# Designing a nanobody against a DUF6894 domain protein

The target, a DUF6894 domain-containing protein from an Alphaproteobacteria bacterium: MARYFFNLRSPDKFIPDTEGQEFANLVAAKEDGLIAVREILSELVKSGGVIDTSALEITDASGTVRATIPLRQALRFSAE

The starting binder, a nanobody (VHH): EVQLVESGGGLVQAGGSLRLSCVASGITLSRGGTAWYRQPPGNERDWVATIVFAFTLYADSVKGRFTVSRDNAKNTLYLQMNSLEPEDTATYYCWDLKNRIWGQGTLVTVSS

Folding the sequences together gives this model.
């Protein structure tokens, strides 16, 4: 079990997660992080919002970034 | 037993304020996505606001008037509604993404 923090980083702002959450491992934290990114994307799409270069940063308790999930990376497109 | 219970609805005059609560029991509210929806009489359920960790998103129709927040110690999601308009009349539901569960709703009626 380890505590991970889910921050939203944008080019011009940073929204820290000051609470964090316990997970069995980083893989479990990343799975929840991807679900959360998809939720943000869903609401942005429905509202006509901009999908910019924001990313979800997952840090451990020491503040070390262990994973980054760009909002755009959670979108899948067909090959051309 | 797993449930979400909304409260705080009622009759209020246009321009007034209400604070809705959604208390979870049997589960912990998902930090990675919880939301408020509303269903106006005779209409589809519409999205109102979402909170993901510390990030909040709002429908254009409520932006600047409504504020979503979460108190994890109380396992409760809140919706502060200010400057209410008759068009805000609806049954308000909370939704928890990870557990895929709806509350039973609380009715808000805004009179002109």
């Amino acid at each position: 079990m380890a505590r991970y923090f889910f921050n939203l980083r944008s080019p011009d702002k940073f929204i820290p997660d000051t609470e964090g959450q316990e997970f069995a491992n980083l893989v479990a934290a990343k799975e929840d992080g991807l679900i959360a990114v998809r939720e943000i994307l869903s609401e942005l799409v429905k509202s006509g919002g901009v999908i910019d270069t924001s990313a979800l940063e997952i840090t451990d308790a020491s503040g070390t970034v262990r994973a980054t999930i760009p909002l755009r990376q959670a979108l899948r497109f067909s090959a051309e | 037993e797993v449930q979400l219970v909304e409260s705080g609805g009622g009759l209020v005059q246009a321009g007034g304020s209400l604070r809705l609560s959604c208390v979870a029991s049997g589960i912990t509210l998902s930090r990675g996505g919880t939301a408020w929806y509303r269903q106006p009489p005779g209409n589809e359920r519409d999205w109102v606001a979402t909170i993901v960790f510390a990030f909040t998103l709002y429908a254009d129709s409520v932006k600047g008037r409504f504020t979503v927040s979460r108190d994890n110690a109380k396992n409760t999601l809140y919706l502060q509604m200010n400057s209410l308009e008759p068009e805000d009349t609806a049954t308000y539901y909370c939704w928890d993404l990870k557990n895929r569960i709806w509350g039973q709703g609380t009715l808000v009626t805004v009179s002109s």

The target site combines a helix, running through Asp32, Ala36, Glu39, Ile40 and Glu43, with the hydrophobic strand residues Phe6, Leu8, Ile15 and Leu56. Beside them lies a polar stretch from Asp17 to Gln21. Numbering is sequential along each chain and follows no antibody scheme.

All structures and binding outcomes here are computed, not measured.

## The binder's CDR loops

Does G32S+F53S reduce predicted affinity? Binder Gly32 in CDR1 grazes target Ala36 and Glu39, while Phe53 in CDR2 rests against target Phe6, Ala36 and Leu56.

Result: Yes, predicted affinity drops sharply, and no reliable pose emerges. Losing the aromatic ring is a plausible cause, though neither substitution is tested alone.

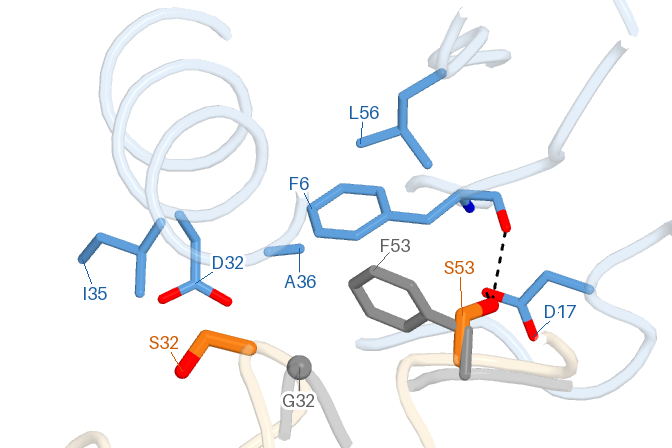
G32S+F53S near target Phe6, Ala36 and Leu56, with old side chains gray, new ones orange and target residues blue. These views use one predicted model apiece and draw its polar contacts as dashes; the text counts only contacts that most of the models share.

Does modelled binding rise after F53V+A54G? Binder Phe53 covers the patch around target Phe6, and its neighbor Ala54 lightly brushes target Ile15 and Pro16.

Result: No, modelled binding falls steeply. The variant has no convincing placement. Valine may be too short for the patch, and glycine may loosen CDR2.

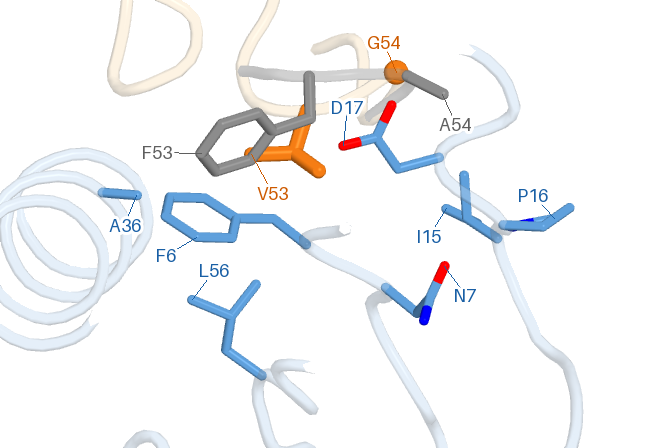
F53V+A54G near target Phe6, Ile15, Pro16 and Leu56.

How does R31E+F53N change computed affinity? Binder Arg31 in CDR1 forms a salt bridge with target Asp17 and lies against target Gly20 and Gln21. Binder Phe53 meets the hydrophobic patch.

Result: It is predicted to lower it greatly, leaving the pose uncertain. Glutamate probably repels target Asp17, and polar asparagine is a poor match for the patch.

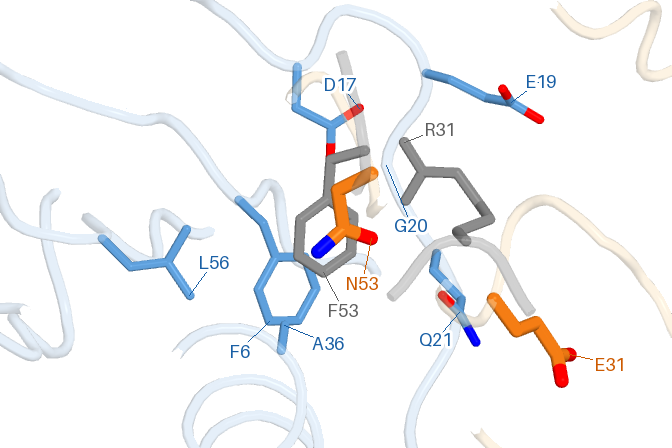
R31E+F53N laid onto the earlier design's pose, near target Phe6, Asp17 and Gln21.

Is R31T+L97Y predicted to bind more tightly than the current lead, still the starting design? Binder Arg31 pairs with target Asp17, and Leu97 in CDR3 leans on target Glu39.

Result: No, computed binding is far weaker, with no dependable pose. Threonine cannot keep the salt bridge, and tyrosine may crowd the target helix.

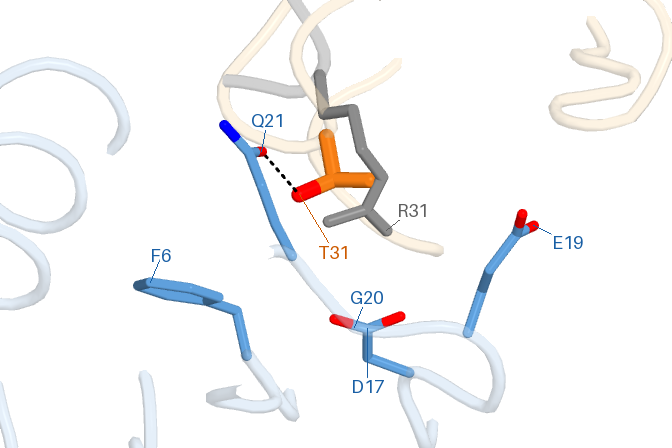
R31T near target Asp17, Gly20 and Gln21.

## The surface around target Ile40

What, does V52M do to predicted binding? Binder Val52 in CDR2 sits against target Ala36 and Ile40.

Result: Decline, according to the prediction. With no trustworthy pose, there are no new contacts to explain why.

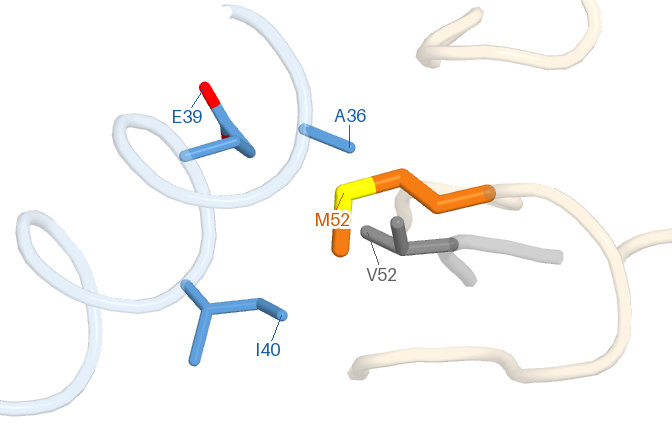
V52M near target Ala36, Glu39 and Ile40.

Does R31Y+L57R reduce modelled affinity? Binder Arg31 bridges to target Asp17, while Leu57 in CDR2 touches target Ile40 and Glu43.

Result: Yes, predicted affinity decreases, and the pose shifts. Binder Tyr31 contacts target Phe6, Asp17 and Gln21, and hydrogen-bonds to target Asp17 and the Gly20 backbone. Binder Arg57 keeps only target Glu43. Some contacts form elsewhere, but others disappear, including the hydrogen bond from binder Asn72 to target Glu19. The gains may not repay the lost salt bridge and hydrophobic contact.

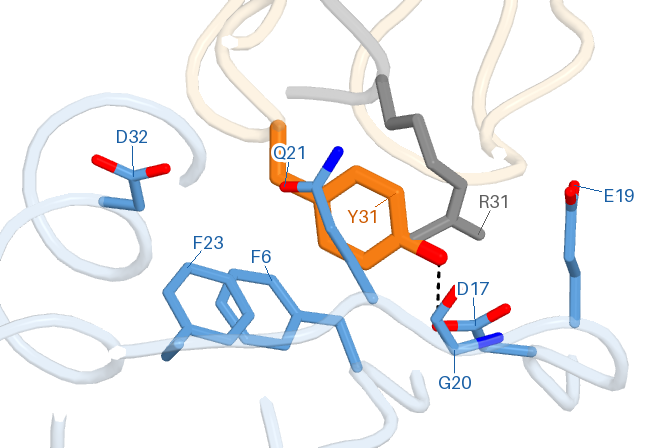
R31Y near target Phe6, Asp17, Gly20 and Gln21.

Does computed binding rise after R31L+F55Y? Binder Arg31 pairs with target Asp17, and Phe55 in CDR2 nestles among target Leu8, Ile15 and Ile40.

Result: No, it is expected to fall a long way, and the placement is unreliable. The likely costs are the missing charge pair and a hydroxyl in nonpolar surroundings.

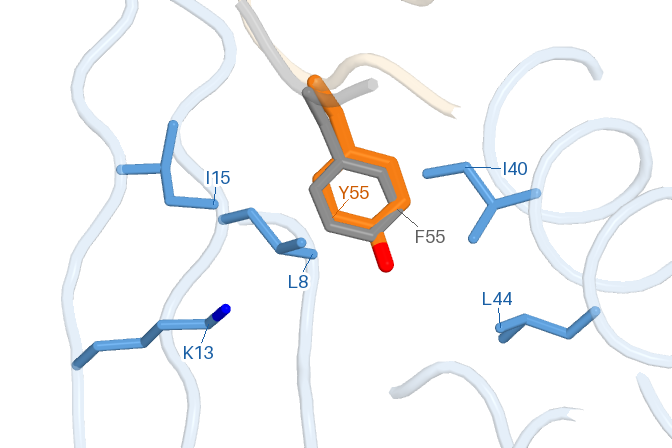
F55Y near target Leu8, Ile15 and Ile40.

## Binder position 53 and its surroundings

How does F53Y change modelled affinity? The ring of binder Phe53 lies against target Phe6, Ala36 and Leu56.

Result: It is predicted to raise it, and this variant becomes the current lead. Binder Tyr53 keeps those contacts and adds hydrogen bonds to the side chain and backbone of target Asp32. The hydroxyl apparently finds polar partners without displacing the ring.

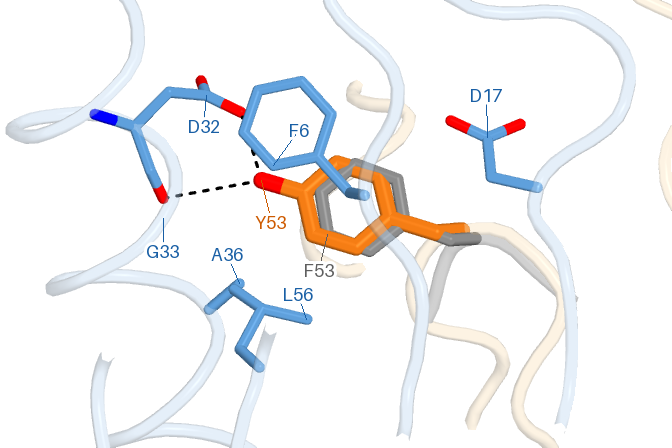
F53Y near target Phe6, Asp32, Ala36 and Leu56.

Is T50Y+Y53I expected to bind more tightly than the current lead? Binder Thr50 in CDR2 only skims target Glu39 and Glu43, while binder Tyr53 covers the hydrophobic patch and bonds to target Asp32.

Result: No, modelled binding is much weaker, without a credible pose. Isoleucine lacks both ring and hydroxyl, and a tyrosine at binder position 50 may not fit.

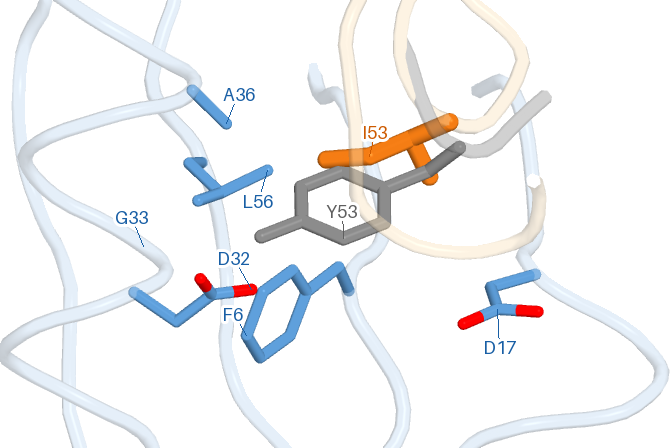
Y53I near target Phe6, Asp32 and Leu56.

Which word sums up the computed effect of G32A+L97I? In the current lead, binder Gly32 scarcely reaches target Asp32, Ala36 and Glu39, and binder Leu97 rests on target Glu39.

Result: Improvement in predicted binding, so both substitutions are carried forward. Binder Ala32 fits against target Ile35 and Ala36, and binder Ile97 also meets target Ile35. Added hydrophobic contact with the helix may outweigh the loss of a salt bridge that binder Arg31 had with target Glu19. Neither substitution can take the credit alone.

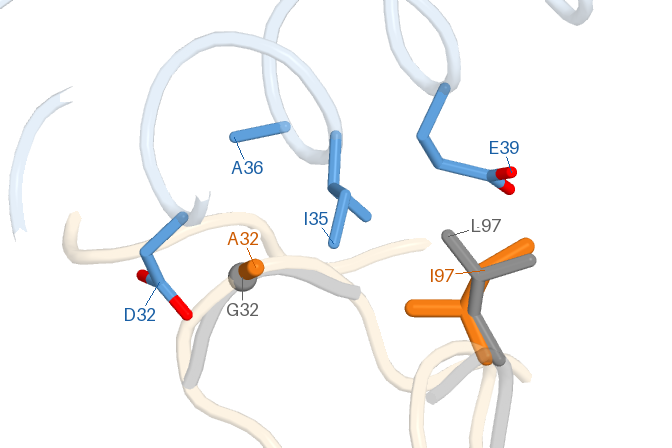
G32A+L97I near target Ile35, Ala36 and Glu39.

Does Y53D+L57F reduce predicted affinity? Binder Tyr53 links the hydrophobic patch with target Asp32, and binder Leu57 touches target Ile40 and Glu43.

Result: Yes, computed affinity decreases sharply, and no firm pose is found. Aspartate would bring negative charge near target Asp32 while vacating the patch. The phenylalanine's share is unknown.

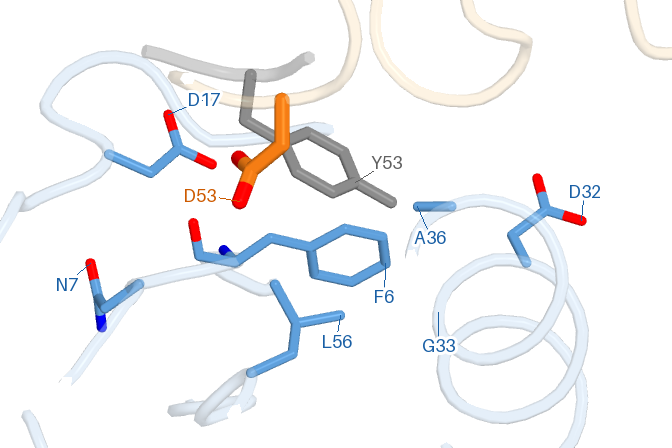
Y53D near target Phe6, Asp17 and Asp32.

Does modelled binding rise after T50R+Y53R? Binder Thr50 makes slight contact with target Glu39 and Glu43, and binder Tyr53 engages target Phe6, Asp32, Ala36 and Leu56.

Result: No, predicted binding falls heavily, with the placement in doubt. Although the site is acidic, added positive charge seems no substitute for the ring's fit.

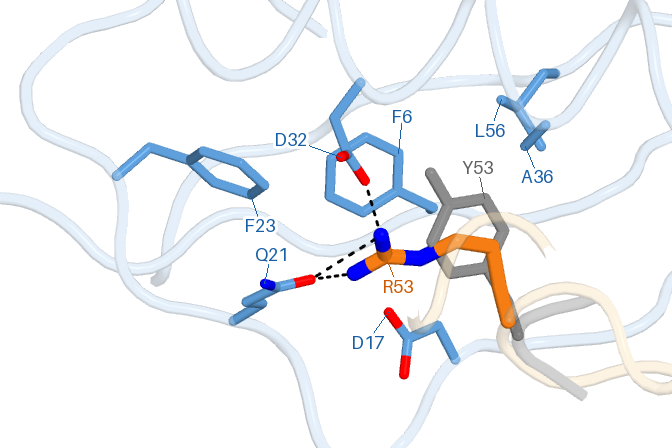
Y53R near target Phe6, Asp17, Asp32 and Leu56.

How does A32Y+A54F change computed affinity? Binder Ala32 abuts target Ile35 and Ala36, and binder Ala54 just reaches target Ile15 and Pro16.

Result: It is expected to lower it greatly. No reliable complex emerges, perhaps because one or both positions lack room for a ring.

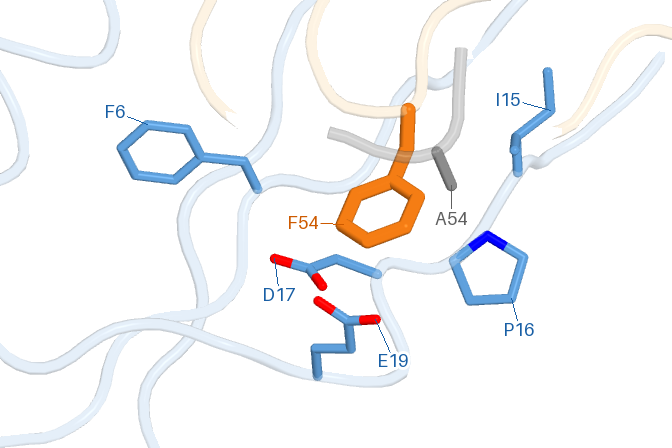
A54F near target Ile15, Pro16 and Asp17.

## The target helix and its flanks

Is V52M+F55I expected to bind more tightly than the current lead? Binder Val52 contacts target Ala36 and Ile40, and binder Phe55 contacts target Leu8, Ile15 and Ile40.

Result: Yes, it is predicted to bind more tightly and becomes the current lead. Binder Met52 keeps valine's partners and adds target Glu39, while binder Ile55 retains only target Leu8. Binder Tyr53 gains contact with target Asp17 and a hydrogen bond to the target Gly33 backbone. Binder Ala32 trades target Ala36 for Asp32, and binder Ile97 leaves target Ile35.

V52M alone fares worse in the starting design, so context seems to matter. The smaller residue at binder position 55, or the earlier substitutions, may help accommodate methionine.

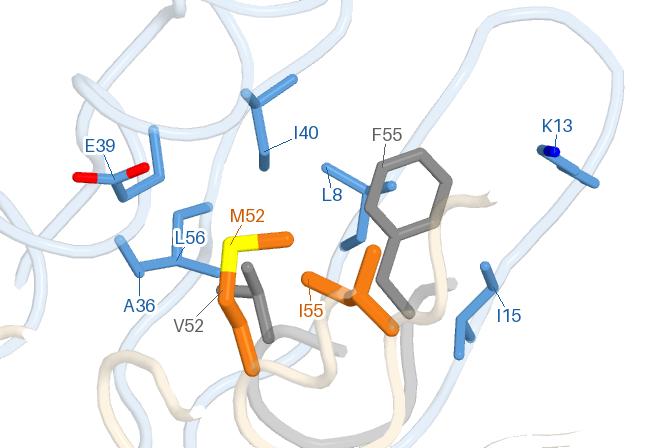
V52M+F55I near target Leu8, Ala36, Glu39 and Ile40.

What is predicted to follow from M52F? Binder Met52 stretches across target Ala36, Glu39 and Ile40.

Result: Decline, and a large one, in modelled binding. Binder Phe52 keeps target Glu39 and Ile40 but loses Ala36, and binder Tyr53 gives up its links to target Asp17 and Gly33. The rigid ring probably keeps the neighboring tyrosine from seating fully.

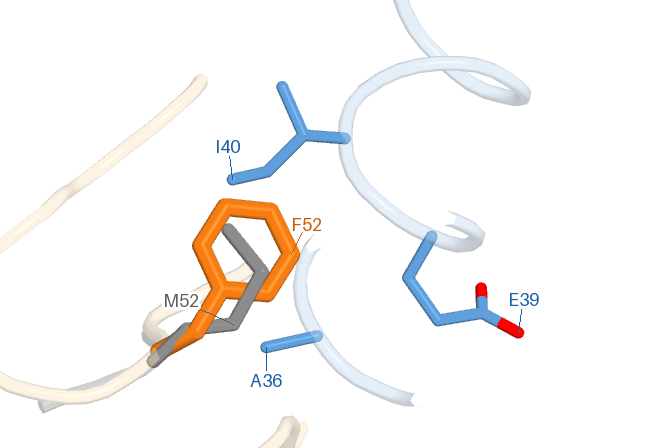
M52F near target Ala36, Glu39 and Ile40.

Does R31L+L57H reduce computed affinity? Binder Arg31 pairs with target Asp17, lies along target Gly20 and Gln21, and hydrogen-bonds to that glycine's backbone. Binder Leu57 rests on target Glu43.

Result: Yes, predicted affinity decreases steeply, with no convincing pose. Leucine cannot replace arginine's polar bonds, a likely cause, though histidine may contribute.

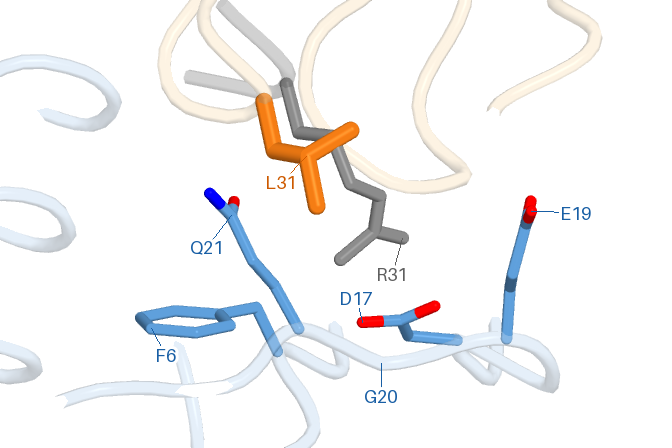
R31L near target Asp17, Gly20 and Gln21.

## The whole interface

The best design carries G32A+V52M+F53Y+F55I+L97I and is predicted to bind far better than the start, with a confidently modelled interface.

Its sequence: EVQLVESGGGLVQAGGSLRLSCVASGITLSRAGTAWYRQPPGNERDWVATIMYAITLYADSVKGRFTVSRDNAKNTLYLQMNSLEPEDTATYYCWDIKNRIWGQGTLVTVSS

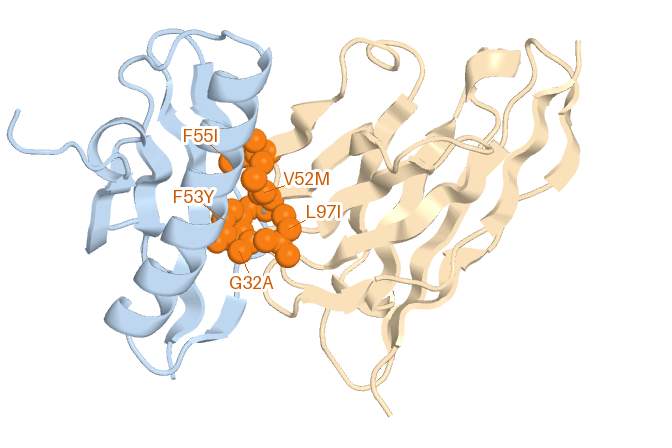
The final complex, with the target pale blue, the binder pale orange and side chains that differ from the start as orange spheres.

What does this target want from a binder? The predictions favor tyrosine at binder position 53, its ring against target Phe6, Ala36 and Leu56 and its hydroxyl reaching target Asp32 and Gly33. They also favor binder Arg31 opposite target Asp17, although every replacement for it comes with a second substitution.

Along the target helix, they favor nonpolar, nonaromatic binder residues: small Ala32 together with Ile97, the original Leu57, and flexible Met52 accompanied by Ile55, which meets target Leu8. Binder Trp47, Asn72 and Lys98 contact target Glu43, Glu19 and Asp32 respectively, but their importance is untested.

The predictions disfavor phenylalanine at binder position 52. On the less direct evidence of paired substitutions, they also argue against losing the ring at 53, removing the positive charge at 31, or adding bulky side chains at 32, 50 and 54.